User: My target is a bacterial MobA-like NTP transferase domain-containing protein, and my binder is a nanobody.

Target: MIVAIVLSAGESRRMGRPKALLPIGGVTFLEQIVSAVKSSRVGEIIVVLGHNAEAIRSKIGDLPARFVINPDYARGQLSSLHVAIHALDAEKVDGILVHLVDQPFLDSALVNRMIEKFYESKKAIVVPAYKGRRGHPVLFSKRLFQELLDAPLDQGAKAVVQAHPEETLEIETDDERVALDIDTPEEYRRHIGRGNVQT

Starting nanobody: QVQLVESGGGSVQAGGSLRLSCAASGVTVSTSIMGWFRQAPGKQREFVAAISGRNGFTYYADSVKGRFTITRDNAKNTMYLQMDSLKPEDTAVYYCNAQDLRRSRPGPLYWGQGTQVTVSS

Computed backbone of the complex, before any changes:
Amino acid sequence: MIVAIVLSAGESRRMGRPKALLPIGGVTFLEQIVSAVKSSRVGEIIVVLGHNAEAIRSKIGDLPARFVINPDYARGQLSSLHVAIHALDAEKVDGILVHLVDQPFLDSALVNRMIEKFYESKKAIVVPAYKGRRGHPVLFSKRLFQELLDAPLDQGAKAVVQAHPEETLEIETDDERVALDIDTPEEYRRHIGRGNVQT
Amino acid sequence: QVQLVESGGGSVQAGGSLRLSCAASGVTVSTSIMGWFRQAPGKQREFVAAISGRNGFTYYADSVKGRFTITRDNAKNTMYLQMDSLKPEDTAVYYCNAQDLRRSRPGPLYWGQGTQVTVSS
């Protein structure tokens, strides 16, 4: 099966509040993302929390996901991915689909295409691309898990992707939002406050 | 009730070895994320090593790779940190932690009280 991993451990310093709890339509970013991946062919969902874990705990109800906390969140996004890999049942897992909480515009149909192409191509990495720009989510084969765990934290998971160009499948998409981060109040207002909300 | 009890700390000369233990109750080592952190005086707590409770995956901070080994004994519900080729820079209070996974809401992290490791030159 493919396990979805939603990284939500960062400090959200430029936003000034937890991105996971930002409103989008009648729900939060985290609820929107979990709903989108739950509606896809993923088998399980793991959400990684860190800086804002207590605030998120106090404000959300039950979600169809497992939650893990990265106590080392200050060391960056790859350290959060390490925590998620430790939560896996590797016997059941063929790969992980890694997504970011700052990208609330996740499309279930794209996720399903990525999973289909992963199994068809037997490539180690599947990424979406809009006009040559790679985005999220990123699908990693389980055969890369130890390499992800061993990668230098300051280089991130990108270093693993860059080390395997022959094992990376790009999936072309018309959705430019695969590379769109919502990191500031101005970006939030531009892309969500103007009625670009998805459910 | 979750309790984590560290033992095995002490003083050693540089180049020496120590083995830390973390005995767990109220949480199952084989199904938890288990880790070691350390804090030197005047510094922030830093990650040392972790072991997956399900898969046995391990990972290490760069500063300890090749010198430290994390293991577990599921029958004793205990995690270990073997520390070889110790350096004065390894001097710190060492904490174990455990994370009991929750399926639908965030759960707490559990921490031990810590054990002192002192490495003299």
């Amino acid at each position: 099966m493919i396990v979805a991993i939603v990284l939500s451990a960062g400090e959200s310093r430029r936003m000034g509040r937890p991105k996971a709890l930002l409103p989008i339509g009648g729900v939060t970013f985290l609820e929107q993302i979990v709903s989108a991946v739950k509606s896809s062919r993923v088998g399980e969902i793991i959400v990684v929390l860190g800086h804002n874990a207590e605030a998120i705990r106090s404000k959300i109800g039950d979600l169809p996901a497992r939650f893990v906390i990265n106590p080392d969140y200050a060391r960056g996004q790859l350290s959060s991915l390490h925590v998620a890999i430790h939560a896996l049942d590797a016997e059941k897992v063929d790969g992980i689909l890694v997504h970011l909480v700052d990208q609330p515009f996740l499309d279930s149909a794209l996720v399903n295409r990525m999973i289909e192409k992963f199994y068809e191509s037997k490539k180690a990495i599947v990424v979406p691309a809009y006009k040559g720009r790679r985005g999220h989510p990123v699908l990693f084969s389980k055969r890369l898990f130890q390499e992800l765990l061993d990668a230098p934290l300051d280089q991130g998971a990108k270093a693993v992707v860059q080390a395997h160009p022959e094992e990376t499948l790009e999936i072309e998409t018309d959705d430019e939002r695969v590379a769109l981060d919502i990191d500031t109040p101005e970006e939030y207002r531009r892309h969500i406050g103007r009625g670009n909300v998805q459910t | 009730q979750v309790q984590l009890v560290e033992s095995g700390g002490g003083s050693v000369q540089a180049g020496g070895s120590l083995r830390l233990s973390c005995a767990a109750s109220g949480v199952t080592v084989s199904t938890s994320i288990m880790g070691w952190f350390r804090q030197a005086p005047g510094k922030q707590r830093e990650f040392v090593a972790a072991i997956s409770g399900r898969n046995g995956f391990t990972y290490y901070a760069d500063s300890v790779k090749g010198r430290f080994t994390i293991t577990r004994d599921n029958a004793k519900n205990t995690m270990y940190l073997q520390m070889d080729s110790l350096k004065p820079e390894d001097t710190a209070v060492y904490y174990c932690n455990a994370q009991d996974l929750r399926r639908s809401r965030p759960g707490p992290l559990y921490w031990g009280q810590g054990t002192q490791v002192t490495v003299s030159s």

What is the site like?

Advisor: It spans a target strand, R66 to I69, the loop carrying P71, the stretch from V83 to A90, and a helix bearing Q146 and L149. Numbering is sequential along each chain, with no antibody scheme. All structures and binding changes here are computed, not measured.

User: Quick check on the nanobody changes I33->N plus R105->Q: gain, loss, or wash?

Advisor: A large predicted loss. I33 in CDR1 packs against target H86 and A87, while R105 in CDR3 rests on target G61 and D62. The mutant has no reliable pose. Polar asparagine may suit that packing poorly, but either change could be responsible.

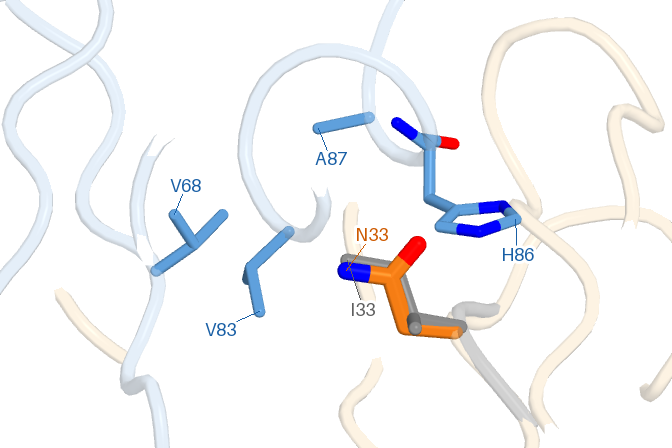
I33->N overlaid on the earlier pose near target H86 and A87, with the old side chain gray, the new orange and target residues blue. In every panel, a dashed line is a polar contact in that particular model; the text counts only contacts that most of the models share.

User: Is binding preserved with S52->N?

Advisor: No, it's predicted to fall. S52 in CDR2 nestles against target H86 and hydrogen-bonds with it. Asparagine yields no dependable pose, perhaps because it is too long for that spot.

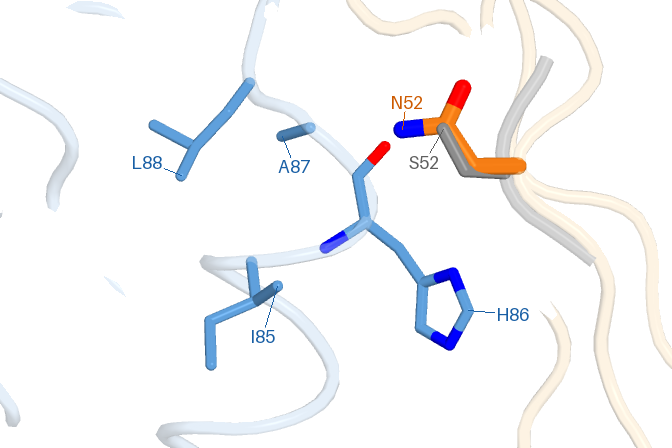
S52->N overlaid on the earlier pose, near target H86 and A87.

User: Would the Q99->R mutant lose its grip?

Advisor: Yes, its modelled grip loosens greatly. Q99 in CDR3 lies against target I69 and hydrogen-bonds to its backbone. Longer, charged arginine probably cannot reproduce that fit, though its placement is uncertain.

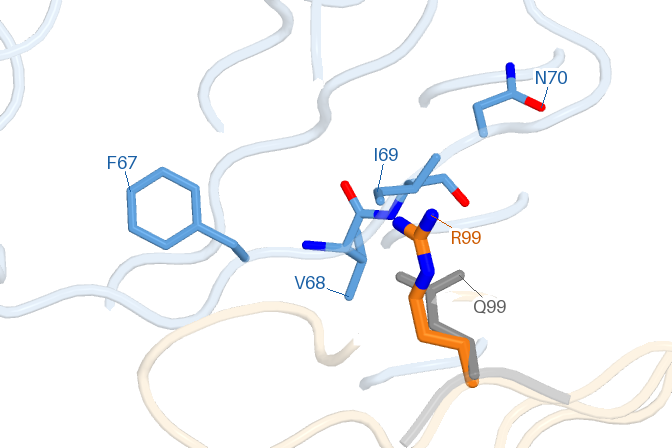
Q99->R overlaid on the earlier pose, near target V68 and I69.

User: Is binding worse or better with R54->Y plus L109->G?

Advisor: Much worse, by prediction, with no trustworthy pose. The CDR2 change removes a positive charge near target R66, but the CDR3 change strips away the leucine covering target I69 and P71. That lost packing is a plausible cause, though the effects can't be separated.

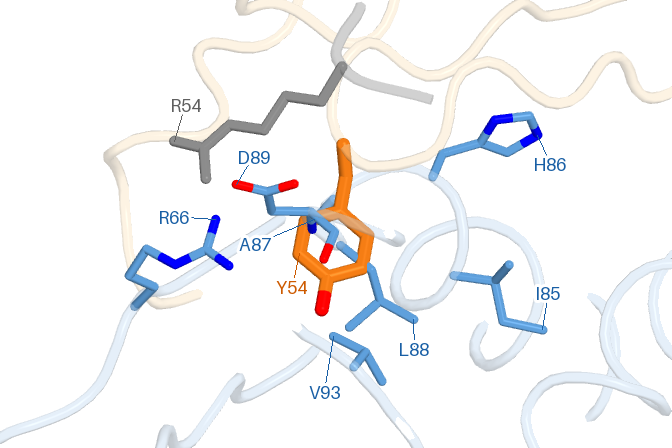
R54->Y overlaid on the earlier pose, near target R66 and D89.

User: What's the effect of Y59->S?

Advisor: Strongly positive in the prediction. The CDR2 tyrosine lies against target H82, H86 and L149. Serine keeps the L149 contact and hydrogen-bonds to H86, while the neighbouring binder T58 gains a backbone hydrogen bond to target Q146. A few contacts elsewhere disappear, but the smaller residue seemingly lets the loop settle better. This mutant becomes the current lead.

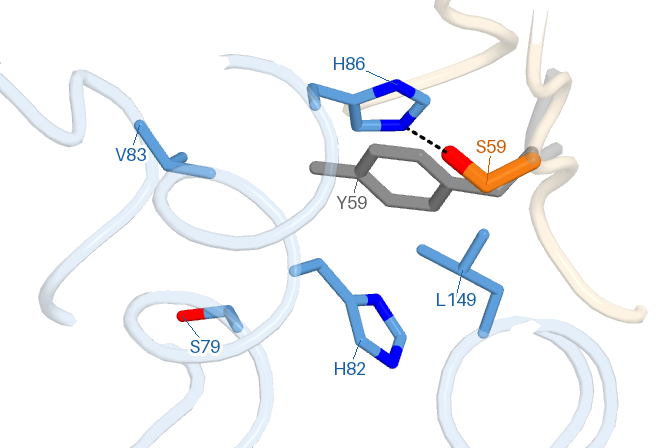
Y59->S with target H82, H86 and L149.

User: Does S59->R make that a better or a worse binder?

Advisor: A far worse one, as modelled. Arginine touches target H82 but gives up serine's contacts with H86 and L149, and binder T58 loses its bond to Q146. Bulk here appears to disturb the loop's fit.

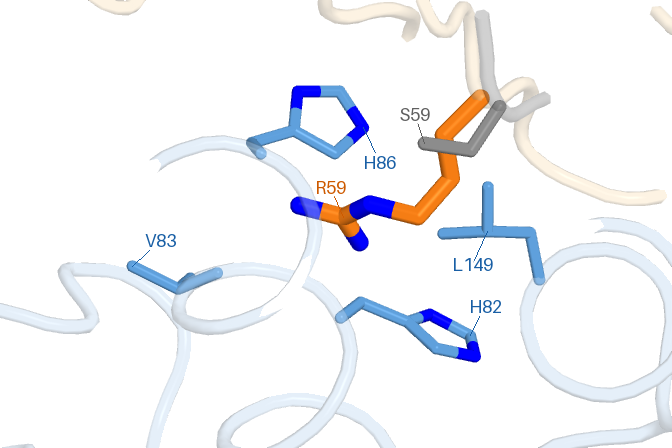
S59->R with target H82, H86 and L149.

User: N55->S with P108->S: gain, loss, or wash?

Advisor: A predicted gain. In CDR2, N55 hydrogen-bonds to the target backbone at L88 and touches A90; serine bonds to the backbone of both. Position 108 in CDR3 makes no lasting contact either way. The extra bond may help, but neither change is tested alone. Both join the current lead.

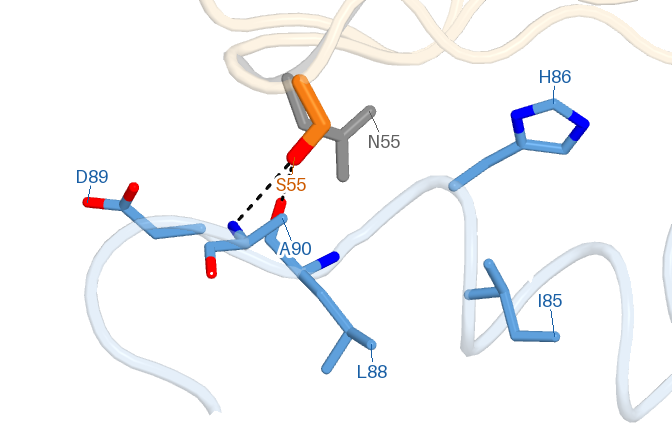
N55->S with target L88, D89 and A90.

User: Does binding hold up with S59->Y?

Advisor: No, it's expected to drop sharply. Restoring tyrosine removes the hydroxyl that serine offers target H86, and no convincing pose emerges. That again suggests a small polar residue belongs here.

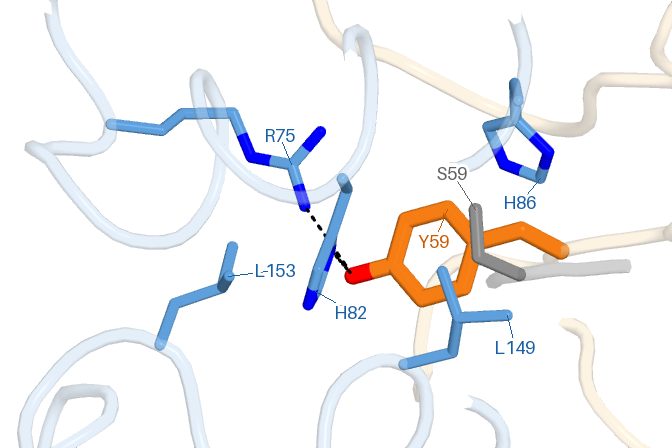
S59->Y with target H82, H86 and L149.

User: Would R105->K loosen the grip?

Advisor: No, the predicted grip stays about the same. In the current lead, R105 forms a salt bridge with target D62 but sits near the like-charged target R57. Lysine keeps no stable contact, so attraction and repulsion may disappear together. Arginine stays.

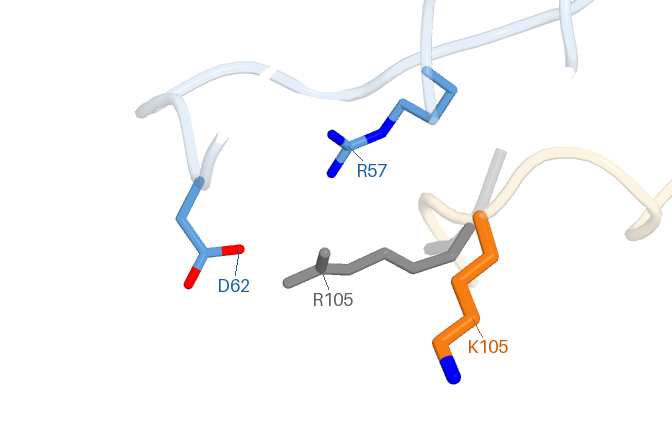
R105->K with target R57 and D62.

User: Worse or better with G53->L?

Advisor: Worse, in the model. This CDR2 glycine makes a backbone-to-backbone hydrogen bond with target H86. Leucine keeps it and adds packing on target A87, and binder R54 gains a salt bridge to target D89. However, binder S55 loses its bonds to L88 and A90, which seems to matter more.

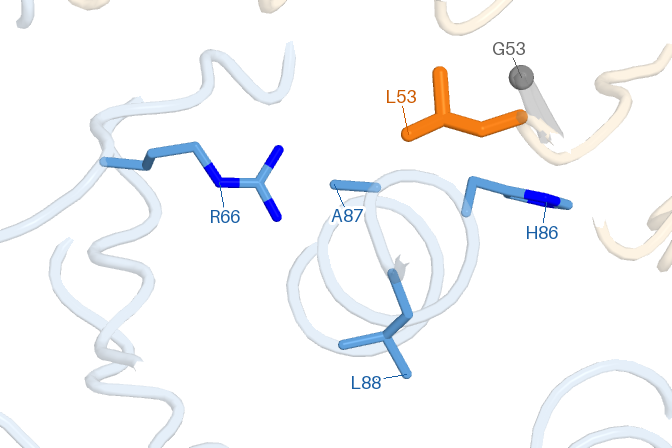
G53->L with target H86, A87 and L88.

User: And the effect of G53->D?

Advisor: Strongly negative, by prediction. Again the H86 bond survives, the R54 salt bridge appears and S55 loses its bonds. Either side chain apparently shifts the loop, and a charge beside target backbone carbonyls may cost extra.

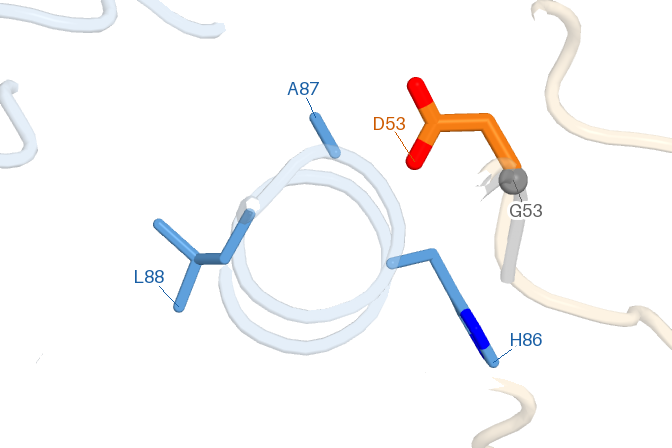
G53->D with target H86, A87 and L88.

User: Does I33->Y give a better or a worse binder?

Advisor: A much worse one is predicted. Tyrosine keeps target H86 but trades A87 for V83. In CDR2, S55 loses its bonds to the target backbone and F57 leaves target A90, suggesting that the ring pushes this loop out of place.

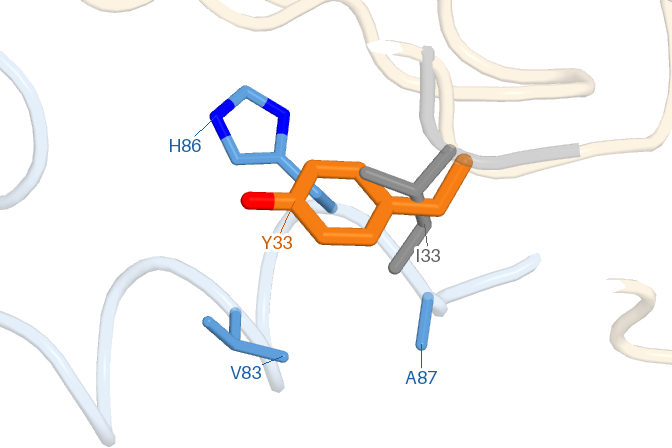
I33->Y with target V83, H86 and A87.

User: S52->I together with S104->T: gain, loss, or wash?

Advisor: A large computed loss. Isoleucine still touches target H86, but serine's hydrogen bonds are gone. In CDR3, S104 only grazes target F67, and threonine holds no contact. The nanobody shifts, its I33 moving from H86 and A87 to P71. Given the earlier asparagine result, position 52 is the likelier cause, though that isn't isolated.

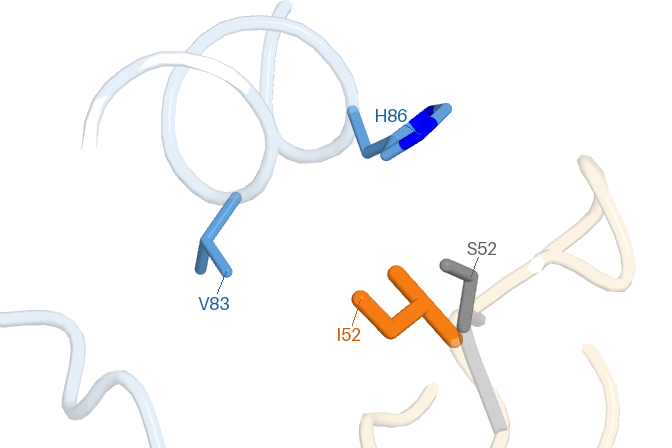
S52->I with target V83 and H86, the old binder overlaid on the new pose.

User: Is binding preserved with S59->Y plus L101->D?

Advisor: No, predicted binding is greatly reduced. Tyrosine touches target H86 without serine's hydrogen bond. In CDR3, position 101 swaps packing on target A87 for a salt bridge with R66. The pose moves, and binder I33, A50 and S52 lose contacts with H86. Tyrosine alone already does badly, so aspartate's share is unclear.

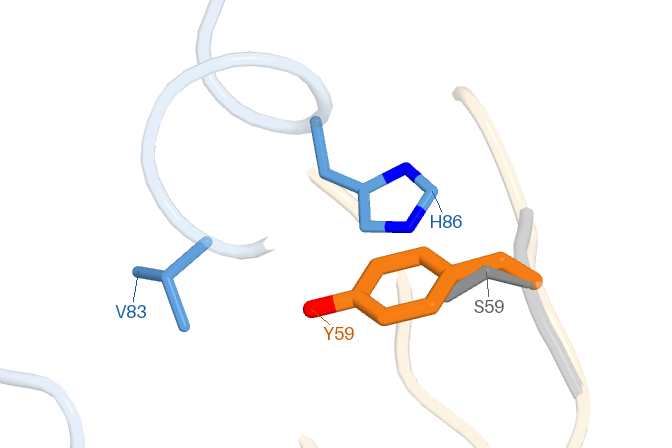
S59->Y with target V83 and H86, the old binder overlaid on the new pose.

User: Would R105->G cost it grip?

Advisor: No, the modelled grip tightens. Glycine gives up the salt bridge to target D62 and escapes the repulsion from R57. Its backbone now hydrogen-bonds to that of target F67, as does the side chain of binder S104. Since lysine brings no gain, glycine's flexibility probably matters, letting CDR3 meet the strand. This change is kept.

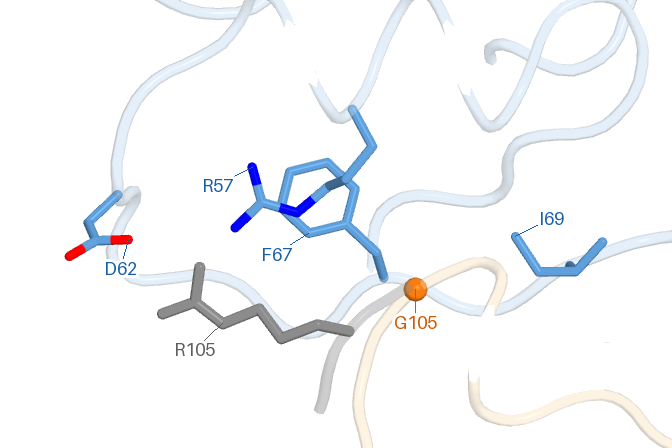
R105->G with target R57, D62 and F67.

User: Which design is best overall?

Advisor: That last mutant, carrying N55->S, Y59->S, R105->G and P108->S. It has a confidently modelled interface and is predicted to bind far better than the starting nanobody.

Final nanobody: QVQLVESGGGSVQAGGSLRLSCAASGVTVSTSIMGWFRQAPGKQREFVAAISGRSGFTSYADSVKGRFTITRDNAKNTMYLQMDSLKPEDTAVYYCNAQDLRRSGPGSLYWGQGTQVTVSS

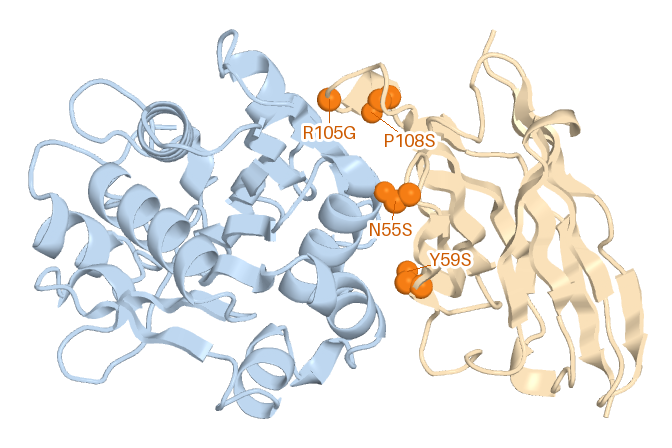
The final complex, with the target pale blue, the binder pale orange and side chains that differ from the start as orange spheres.

User: So what does this target want from a binder?

Advisor: Around target H86, the predictions favor small CDR2 residues: serine at 52 and 59 for hydrogen bonding, glycine at 53, and probably serine at 55 to reach the L88 and A90 backbone. Hydrophobic side chains surround them, with binder I33 on H86 and A87, L101 on A87, and F57 on A90, F145 and L149.

Along the target strand, they favor glutamine at 99 bonding to the I69 backbone and glycine at 105 pairing with F67, while binder P106, L109 and W111 cover the I69 and P71 patch.

They argue against larger residues at 52, 53 and 59, tyrosine at 33 and arginine at 99. Avoid trading hydrogen bonds to the target backbone for a salt bridge, since those mutants are predicted to bind worse.